Designing a minibinder against bacterial serine acetyltransferase

The target, serine acetyltransferase: MIRTKEDLRTYIAADRKAQPPAKSLIKRHFDDVTKMKTLLRKSEYHHNNPGVIHKLLYCFHWWRCKRIQRSYCSELWPNVFGKGLMIWHPERIIVNGAARVGDYCSLSSGVVIAHSNHENPVIGDYVELMIDSKVLGGVHVADHVRIGANALVLKDIDEADTTWAGQPAHKIGATGTVEHPIPTIAKMED

The starting binder, 88 residues long: SRTRVYQGAIDDEWIRVRVVERDDGSQDIYVKDDGDYQPALDARYTDDRIRAAYRNRDGNERVAIFVRRNGRMQLDKIRRYDGDLDDD

Backbone model:
């Protein structure tokens, strides 16, 4: 959770290390993913601190963040994601504000993290959510889990370092995500 | 080796316990609160209960207690660690 200026700096640095911003000044101006994540982190910092100035700055950064989200038909909320968030394709991502996701999560388009029966997912660190995958309800997902494209997770995944696919999701491999050099898909041999 | 992660939250404290089962059946237990995973100061893991001692970021020593309910390992309570896992 982002509470101090040091937390804010750490989260933004981790996000940008995991997913480097566009290099040129012109391309950086159009890098909506980096802008959206930076605005999300600033919104979290101000949201988590008391006072009128923090509330005003929260509203300013959050409004700008929401404008980018709406242009991609996406819904993200403060205080859901840990540091090092990767968003490879920002389109149609729907996340409930009461969900919790750990550090170095990777998302793509069409990912849904939503409640069922008023219970929200709790997702660990280094989890990859591939395109159109869904995690629904009060399920727990262990660290280093890879959730394959279009998979539907409706039950706890307690075993770390595994790959899951299908509707409903089932284990298809004993290989998960890696921490280095970039927290991404574990090396699977052809 | 096989790794399982159990997690829960009490009073905005999100506790994760990582259980690494080695090939010989022995287990290493790690705890994450707000920082990185650290080796448990002391731990006991059974089919229906986990007790794992850890130090939080304020330097206070705590025990996280998980209990299996309806087939799911759930965080039941967090208490002060006094050098002994047993409080029963």
């Amino acid at each position: 959770m982002i509470r101090t200026k040091e937390d804010l700096r750490t989260y933004i640095a981790a996000d940008r290390k995991a997913q480097p911003p566009a290099k040129s000044l012109i391309k950086r101006h159009f890098d909506d993913v980096t802008k959206m994540k930076t605005l999300l982190r600033k919104s979290e910092y101000h949201h988590n601190n008391p006072g009128v100035i923090h509330k005003l700055l929260y509203c300013f950064h959050w409004w700008r963040c929401k404008r980018i989200q709406r242009s991609y038909c996406s819904e993200l909320w403060p205080n859901v994601f840990g540091k090092g968030l990767m968003i490879w394709h920002p389109e149609r991502i729907i996340v409930n504000g009461a969900a919790r996701v750990g550090d170095y999560c990777s998302l793509s388009s069409g990912v849904v993290i939503a409640h069922s029966n008023h219970e929200n997912p709790v997702i660990g660190d280094y989890v990859e959510l591939m395109i159109d995958s869904k995690v629904l309800g009060g399920v727990h997902v262990a660290d280093h889990v890879r959730i394959g494209a279009n998979a539907l997770v409706l039950k706890d995944i307690d075993e770390a370092d595994t790959t899951w696919a299908g509707q409903p999701a089932h284990k298809i491999g004993a290989t998960g995500t890696v921490e280095h050099p970039i927290p991404t898909i574990a090396k699977m041999e052809d | 080796s096989r790794t399982r992660v159990y997690q829960g939250a009490i009073d905005d404290e999100w506790i994760r316990v990582r259980v690494v089962e080695r090939d010989d059946g022995s287990q290493d237990i790690y705890v994450k609160d707000d920082g990185d995973y650290q080796p448990a100061l002391d731990a006991r893991y059974t089919d229906d209960r986990i007790r794992a001692a850890y130090r939080n970021r304020d330097g206070n020593e705590r025990v996280a207690i998980f209990v299996r309910r309806n087939g799911r390992m759930q965080l039941d309570k967090i208490r002060r660690y006094d050098g002994d896992l047993d409080d029963d």

The site consists mostly of target loops. It carries many acidic residues, including Asp125, Asp143, Asp156 and Asp158, alongside Arg100, Val122 and His140. The binder lays its first strand along the target's Asp158 to Ala160, with neighbouring strands facing the rest. Residues numbered 100 or above are the target's, and lower numbers are the binder's unless stated otherwise. All structures here, and all verdicts on whether binding rises, falls or holds, come from computation rather than measurement.

1. Is Val5Pro predicted to gain or lose affinity against the starting design, the current lead? It loses heavily and is dropped. Val5, in strand 1, packs against Ala142 and Asp143 and makes a backbone hydrogen bond with Asp158. Proline has no amide hydrogen to donate, which probably spoils this strand pairing. The binder shifts, Pro5 ends up against His140, and Thr3 loses its backbone bond to Ala160.

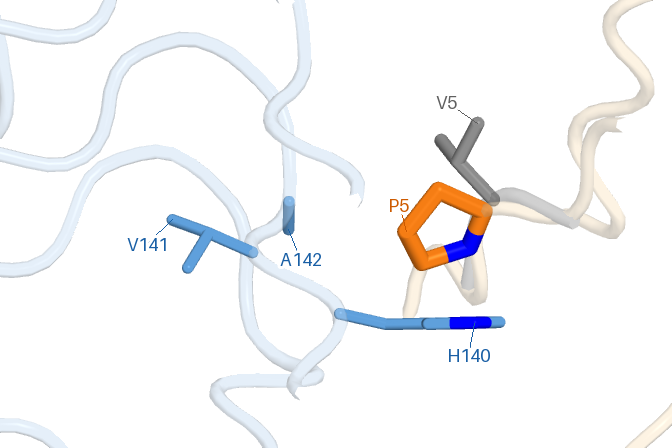
Val5Pro near target His140, Val141 and Ala142, with the old binder laid onto the new pose, the old side chain gray, the new one orange and target residues blue. Throughout, dashed lines are the polar contacts of just the one model drawn; a bond that most other predictions lack is treated as absent in the text.

2. Would Gln7Leu with Arg22Phe strengthen the modelled grip? Yes, and the pair becomes the current lead. In strand 1, Gln7 lies against Val122 and His140 and hydrogen-bonds to the Val141 backbone. Leu7 keeps the Val122 contact and makes a backbone hydrogen bond to His140. Position 22, in strand 2, has no lasting target contact either way. Leucine plausibly suits its greasy valine neighbour, although neither mutation is tested alone.

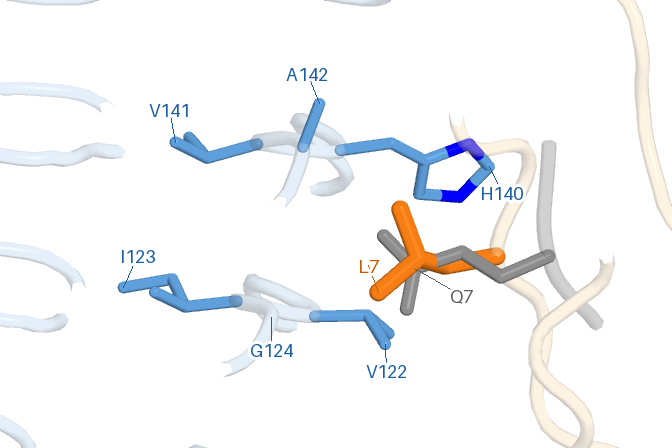
Gln7Leu among target residues Val122, Ile123, Gly124 and His140.

3. Does Arg16Lys with Asp34Tyr tighten the predicted hold? No, it weakens, and neither is kept. Lys16, in strand 2, preserves arginine's salt bridge with Asp125. Loop residue Asp34, however, gives up a salt bridge with the target's Arg3 and a hydrogen bond to the backbone of the target's Met1, which tyrosine only grazes. Those losses may be the cost, though lysine could contribute.

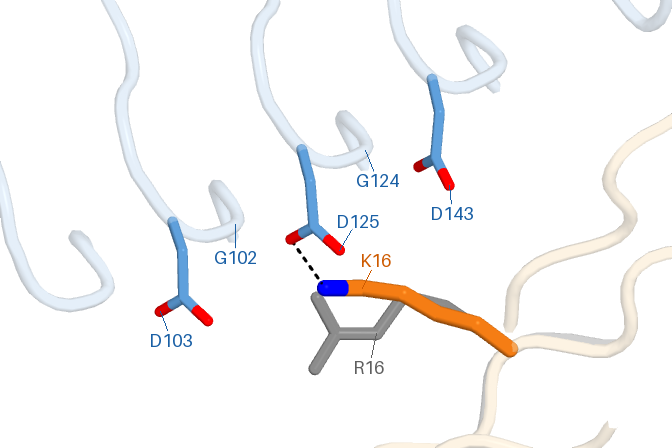
Arg16Lys near target Asp103, Asp125 and Asp143.

4. Does Phe22Val with Arg72Val enhance computed binding? No, it greatly reduces it, so the current lead stays. Position 22 still makes no regular contact. Arg72, in strand 7, forms a salt bridge with Asp156 and a hydrogen bond to the Gly138 backbone, whereas valine merely rests against Asp156. Losing these polar links is the likelier cause, but an effect of Val22 on the fold cannot be excluded.

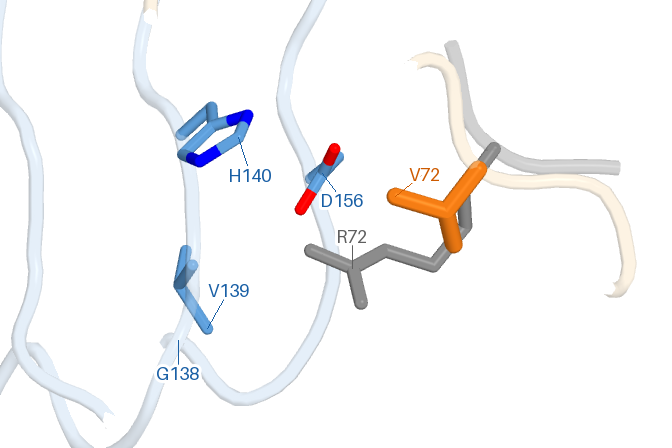
Arg72Val beside target Gly138, His140 and Asp156.

5. Can we order Arg16Ile without expecting to lose binding? No, predicted binding drops sharply, and Arg16 stays. The salt bridge with Asp125 disappears, and isoleucine only brushes Gly124, Asp125 and Asp143. New contacts from Arg57 and Asp58 to the target's N-terminal end do not compensate. This lone mutation suggests that the acidic patch needs a polar partner, which a hydrocarbon side chain cannot supply.

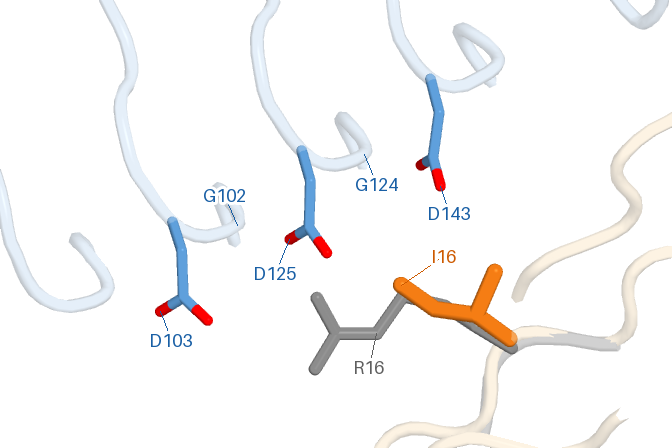
Arg16Ile near target Gly124, Asp125 and Asp143.

6. Compared with the current lead, does Ala9Val with Gln74Arg improve predicted binding? Yes, and both are carried forward. Neither old residue has a consistent target contact. Val9, in strand 1, now reaches Arg100 and Val122. Arg74, in strand 7, lies against His140, hydrogen-bonds to the Gly138 backbone and pairs with Asp156, while Arg72 picks up Glu119. Added nonpolar contact and better charge matching could both help.

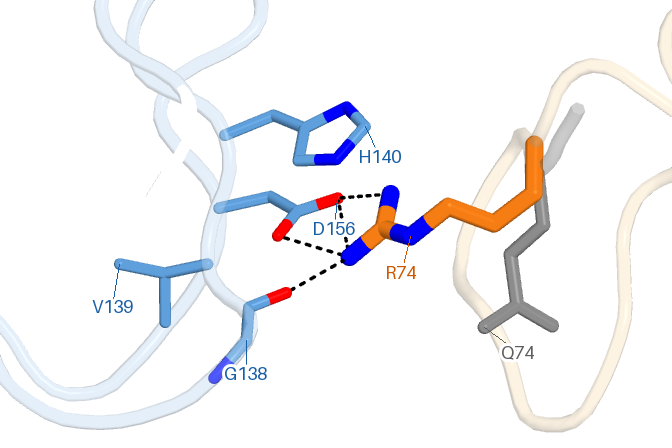
Gln74Arg beside target Gly138, His140 and Asp156.

7. Is Thr3Asp with Arg4Gln expected to gain or lose affinity? It loses a great deal, and this step is discarded. In strand 1, Gln4 rests on Asp158 as arginine does, and Asp3 keeps the backbone bond to Ala160. But threonine's packing on Ala160 is gone, and the new carboxylate sits near Asp161. Adding a negative charge and removing a positive one probably both sit badly with this acidic stretch.

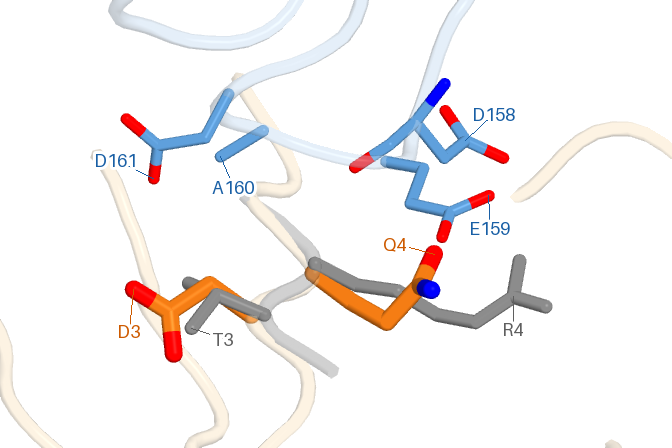
Thr3Asp and Arg4Gln along target residues Asp158 to Asp161.

8. Would Lys32Ile with Arg74Ile strengthen the modelled grip? No, it becomes far weaker, and both are rejected. In strand 3, Lys32 forms a salt bridge with Asp125, while isoleucine finds no stable partner. Ile74 hardly reaches His140 and cannot replace arginine's bonds to Gly138 and Asp156. Arg72 also loses Glu119. Stripping positive charge from the interface is the likely problem, though we cannot divide it between the mutations.

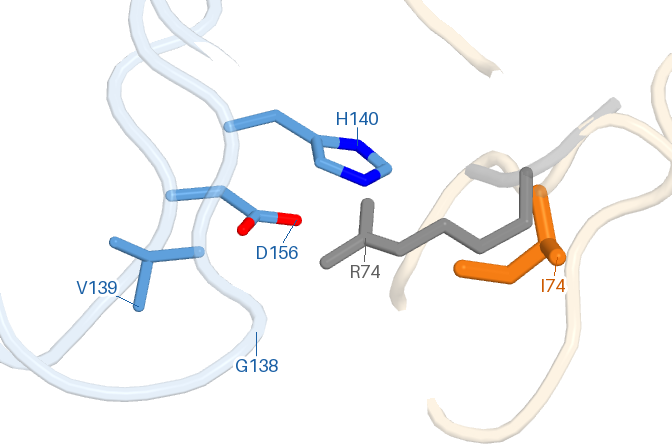
Arg74Ile near target Gly138, His140 and Asp156.

9. Does Val5Ile with Lys32Arg tighten the predicted hold? No, it stays roughly where it is, and so does the current lead. Ile5 retains valine's packing and backbone bond and extends to Ala160. Arg32 pairs with Asp103 as well as Asp125. Each mutation preserves the chemistry of its position, which may explain the tolerance, but the extra contacts bring no evident gain.

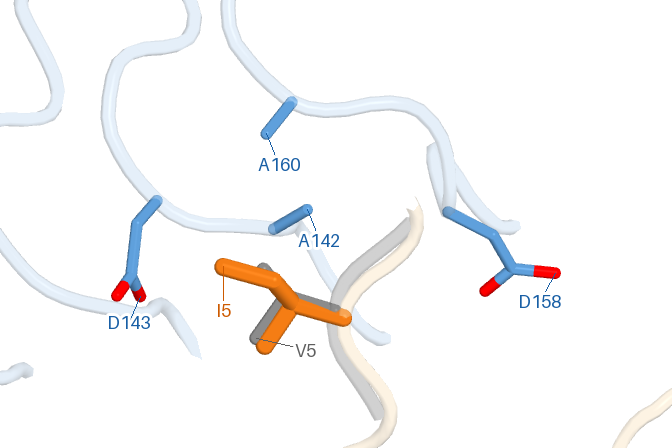
Val5Ile among target Ala142, Asp143, Asp158 and Ala160.

10. Does Lys32Ile with Arg74Thr enhance computed binding? No, it falls steeply, and the pair is set aside. Position 32 again loses Asp125. Threonine is polar but short and uncharged, so it only skims His140 and misses Gly138 and Asp156. Since this step shares Lys32Ile with step 8, neither reveals how much losing Arg74 alone would cost.

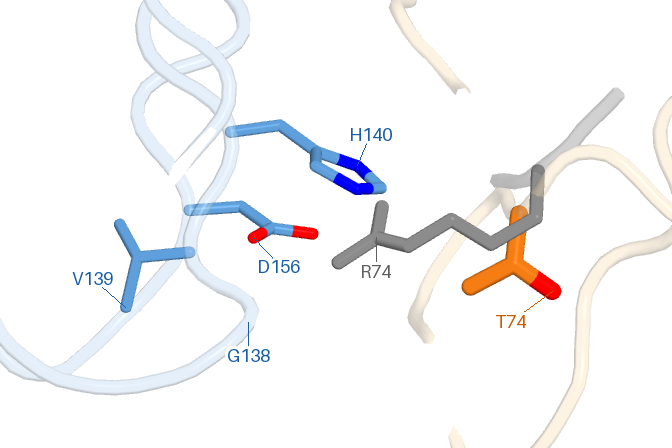
Arg74Thr near target Gly138, His140 and Asp156.

11. Can we order Trp14Phe without expecting to lose binding? Yes, predicted binding improves, giving a new current lead. In strand 2, tryptophan lies against Arg100, Val101 and Val122, and phenylalanine exchanges Val101 for Gly102. Nearby, Asp12 trades its salt bridge with Arg100 for a backbone hydrogen bond, and Arg57 pairs with the target's Asp7. The gain belongs to this one mutation, perhaps because a smaller ring settles more easily here.

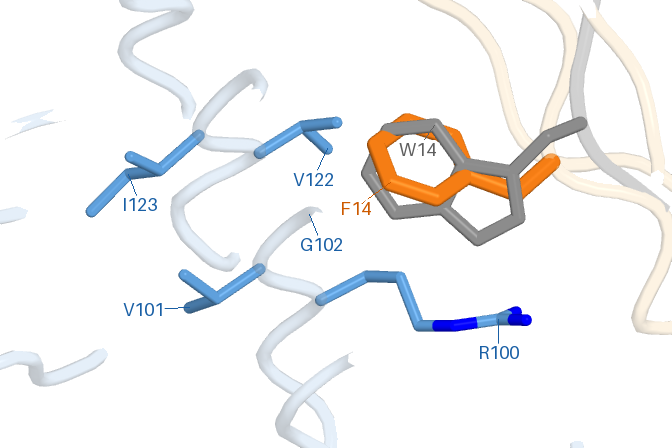
Trp14Phe against target Arg100, Val101, Gly102 and Val122.

12. Compared with the current lead, does Val5Leu with Arg16Glu improve predicted binding? No, it declines severely, and neither is retained. Leu5 keeps valine's contacts with Ala142, Asp143 and Asp158. Glu16, by contrast, replaces the salt bridge to Asp125 with a negative charge close to both Asp125 and Asp143. Repulsion is the natural suspect, especially after step 5, although leucine is not tested separately.

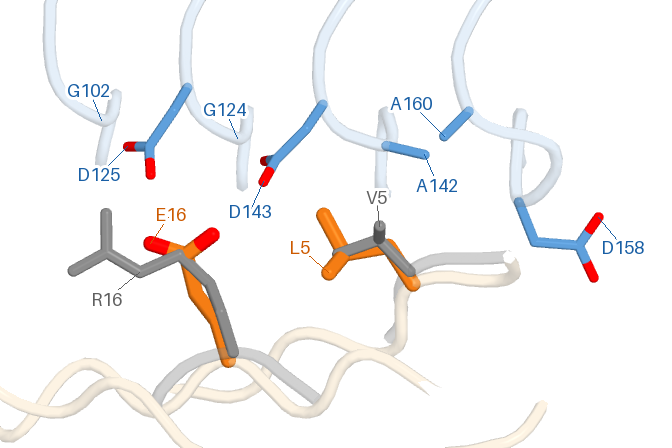
Val5Leu and Arg16Glu near target Asp125, Ala142, Asp143 and Asp158.

13. Is Arg2His with Arg4Asn expected to gain or lose affinity? Neither, so the current lead stands. At the start of strand 1, His2 keeps the contact with Glu159 and adds a hydrogen bond, while Asn4 rests on Asp158 as arginine does. These positions seem not to need positive charge. That points toward Thr3Asp as the greater liability in step 7, without proving it.

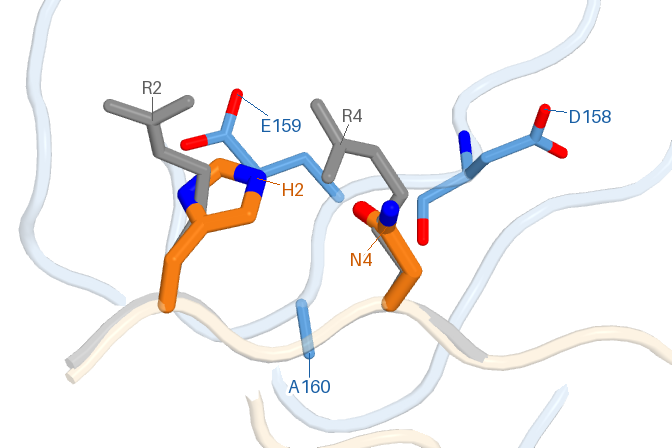
Arg2His and Arg4Asn beside target Asp158, Glu159 and Ala160.

14. Would Arg57Met strengthen the modelled grip? No, it is about the same, and Arg57 remains. This loop arginine forms a salt bridge with Asp7 in a target helix, whereas methionine makes no persistent contact. The bridge therefore appears dispensable, perhaps because an exposed ion pair gains little over contact with water.

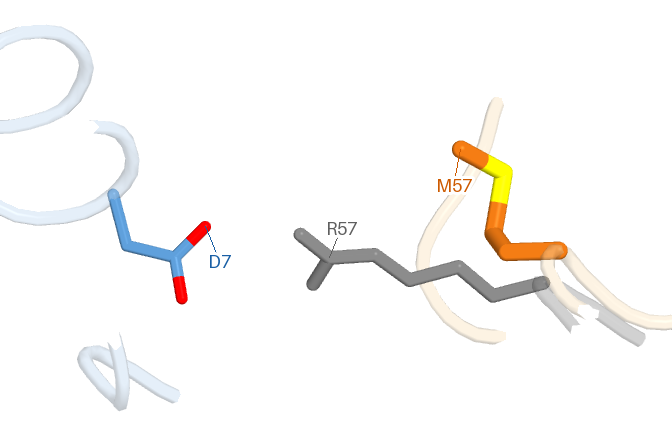
Arg57Met near the target's Asp7.

15. Does Leu7Phe with Arg18Lys tighten the predicted hold? No, it weakens drastically, and both are dropped. Phe7 spreads onto Val141 and Ala142 but loses leucine's Ile123 contact and backbone bond to His140. In strand 2, Lys18 fails to maintain arginine's salt bridge with Asp143. The ring may be too bulky, the lysine too short, or both.

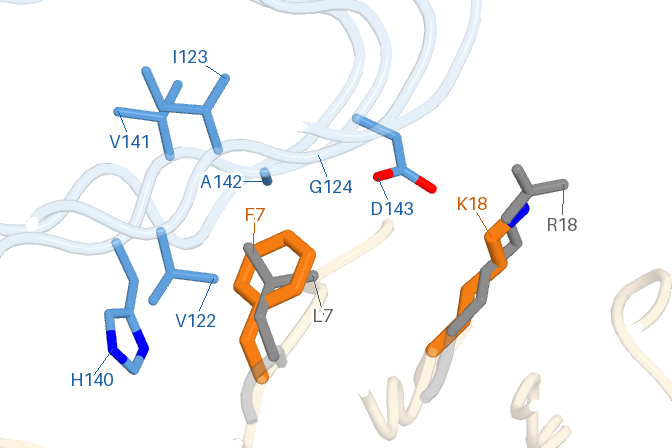
Leu7Phe and Arg18Lys near target Val122, Ile123, His140 and Asp143.

16. Does Phe14Leu with Arg16His enhance computed binding? No, it is essentially unaltered, and the current lead is kept. Leu14 touches Arg100 and Val101 but leaves Gly102 and Val122. His16 gives up the salt bridge, yet lies against Gly124 and Asp125 and hydrogen-bonds to Asp143. Asp12 regains its salt bridge with Arg100. In this combination at least, a hydrogen-bonding side chain seems able to replace the charge at position 16.

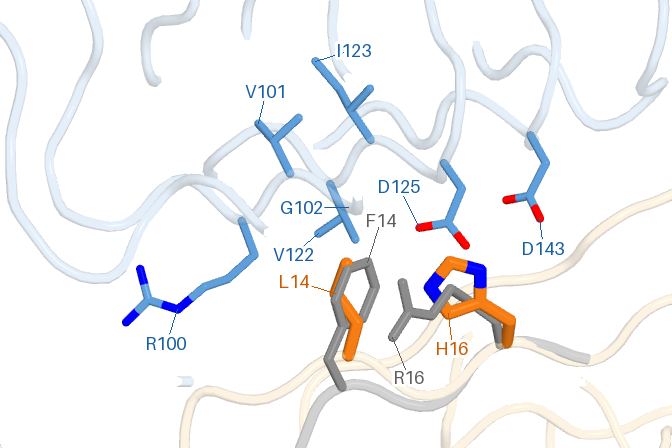
Phe14Leu and Arg16His near target Arg100, Val101, Asp125 and Asp143.

17. Can we order Val5Thr without expecting to lose binding? Yes, predicted binding holds steady, though without a gain Val5 stays. Threonine has nearly valine's shape, keeps its packing and its backbone bond with Asp158, and adds a hydrogen bond to the Asp143 backbone. Shape and strand pairing apparently matter more here than a purely nonpolar side chain.

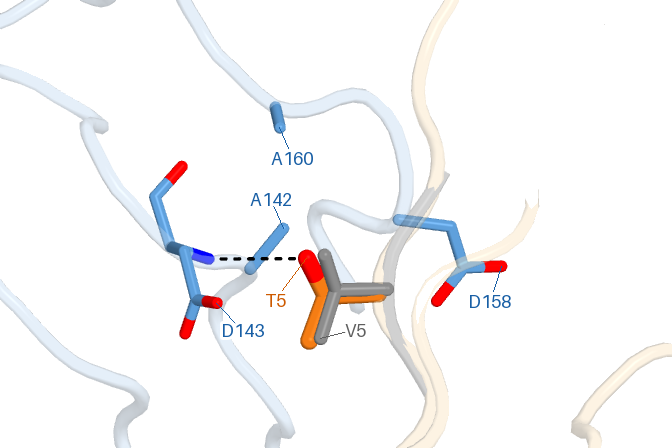
Val5Thr among target Ala142, Asp143, Asp158 and Ala160.

18. Compared with the current lead, does Arg2Tyr with Tyr37Leu improve predicted binding? No, it is on a par, and neither is adopted. Tyr2 rests on Glu159 just as arginine does. Loop residue Tyr37 touches and hydrogen-bonds to Asp143, and leucine lets go of it. That contact appears optional, possibly because Arg18 still attends to the same aspartate.

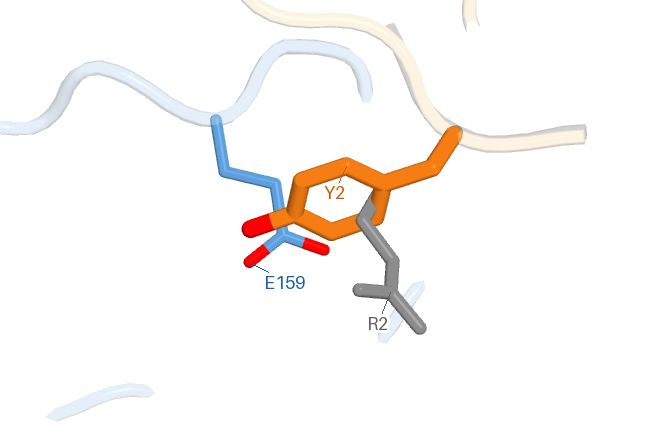
Arg2Tyr beside target Glu159.

The best design comes from step 11. It carries Gln7Leu, Ala9Val, Trp14Phe, Arg22Phe and Gln74Arg, and its predicted binding is far better than that of the start, with a confidently modelled interface.

Its sequence: SRTRVYLGVIDDEFIRVRVVEFDDGSQDIYVKDDGDYQPALDARYTDDRIRAAYRNRDGNERVAIFVRRNGRMRLDKIRRYDGDLDDD

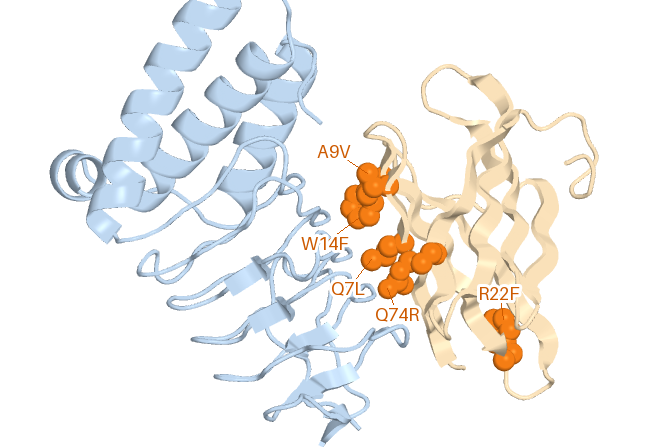
The whole final complex, with the target pale blue, the binder pale orange and side chains that differ from the start as orange spheres.

So what does this target want? The predictions favor an intact first strand, with binder positions 3 and 5 pairing backbone to backbone with Ala160 and Asp158. Threonine suits position 3, and a beta-branched valine, isoleucine or threonine suits position 5. Around the target's Val122 they favor moderately sized nonpolar side chains: Leu7, Val9 and Phe14, the last preferred to tryptophan.

Facing the acidic residues, they favor Arg16 and Lys32 or Arg32 at Asp125, Arg18 at Asp143, Arg72 toward Glu119 and Arg74 at Asp156. Histidine can also serve at 16 alongside Leu14. Much of this evidence comes from paired mutations, so individual contributions remain uncertain. Positions 2, 4, 37 and 57 look more forgiving.

The predictions argue against proline at 5, acidic residues at 3 or 16, phenylalanine at 7 together with lysine at 18, and replacing the basic residues at 16, 32, 72 and 74 with side chains that cannot bond to the target's carboxylates.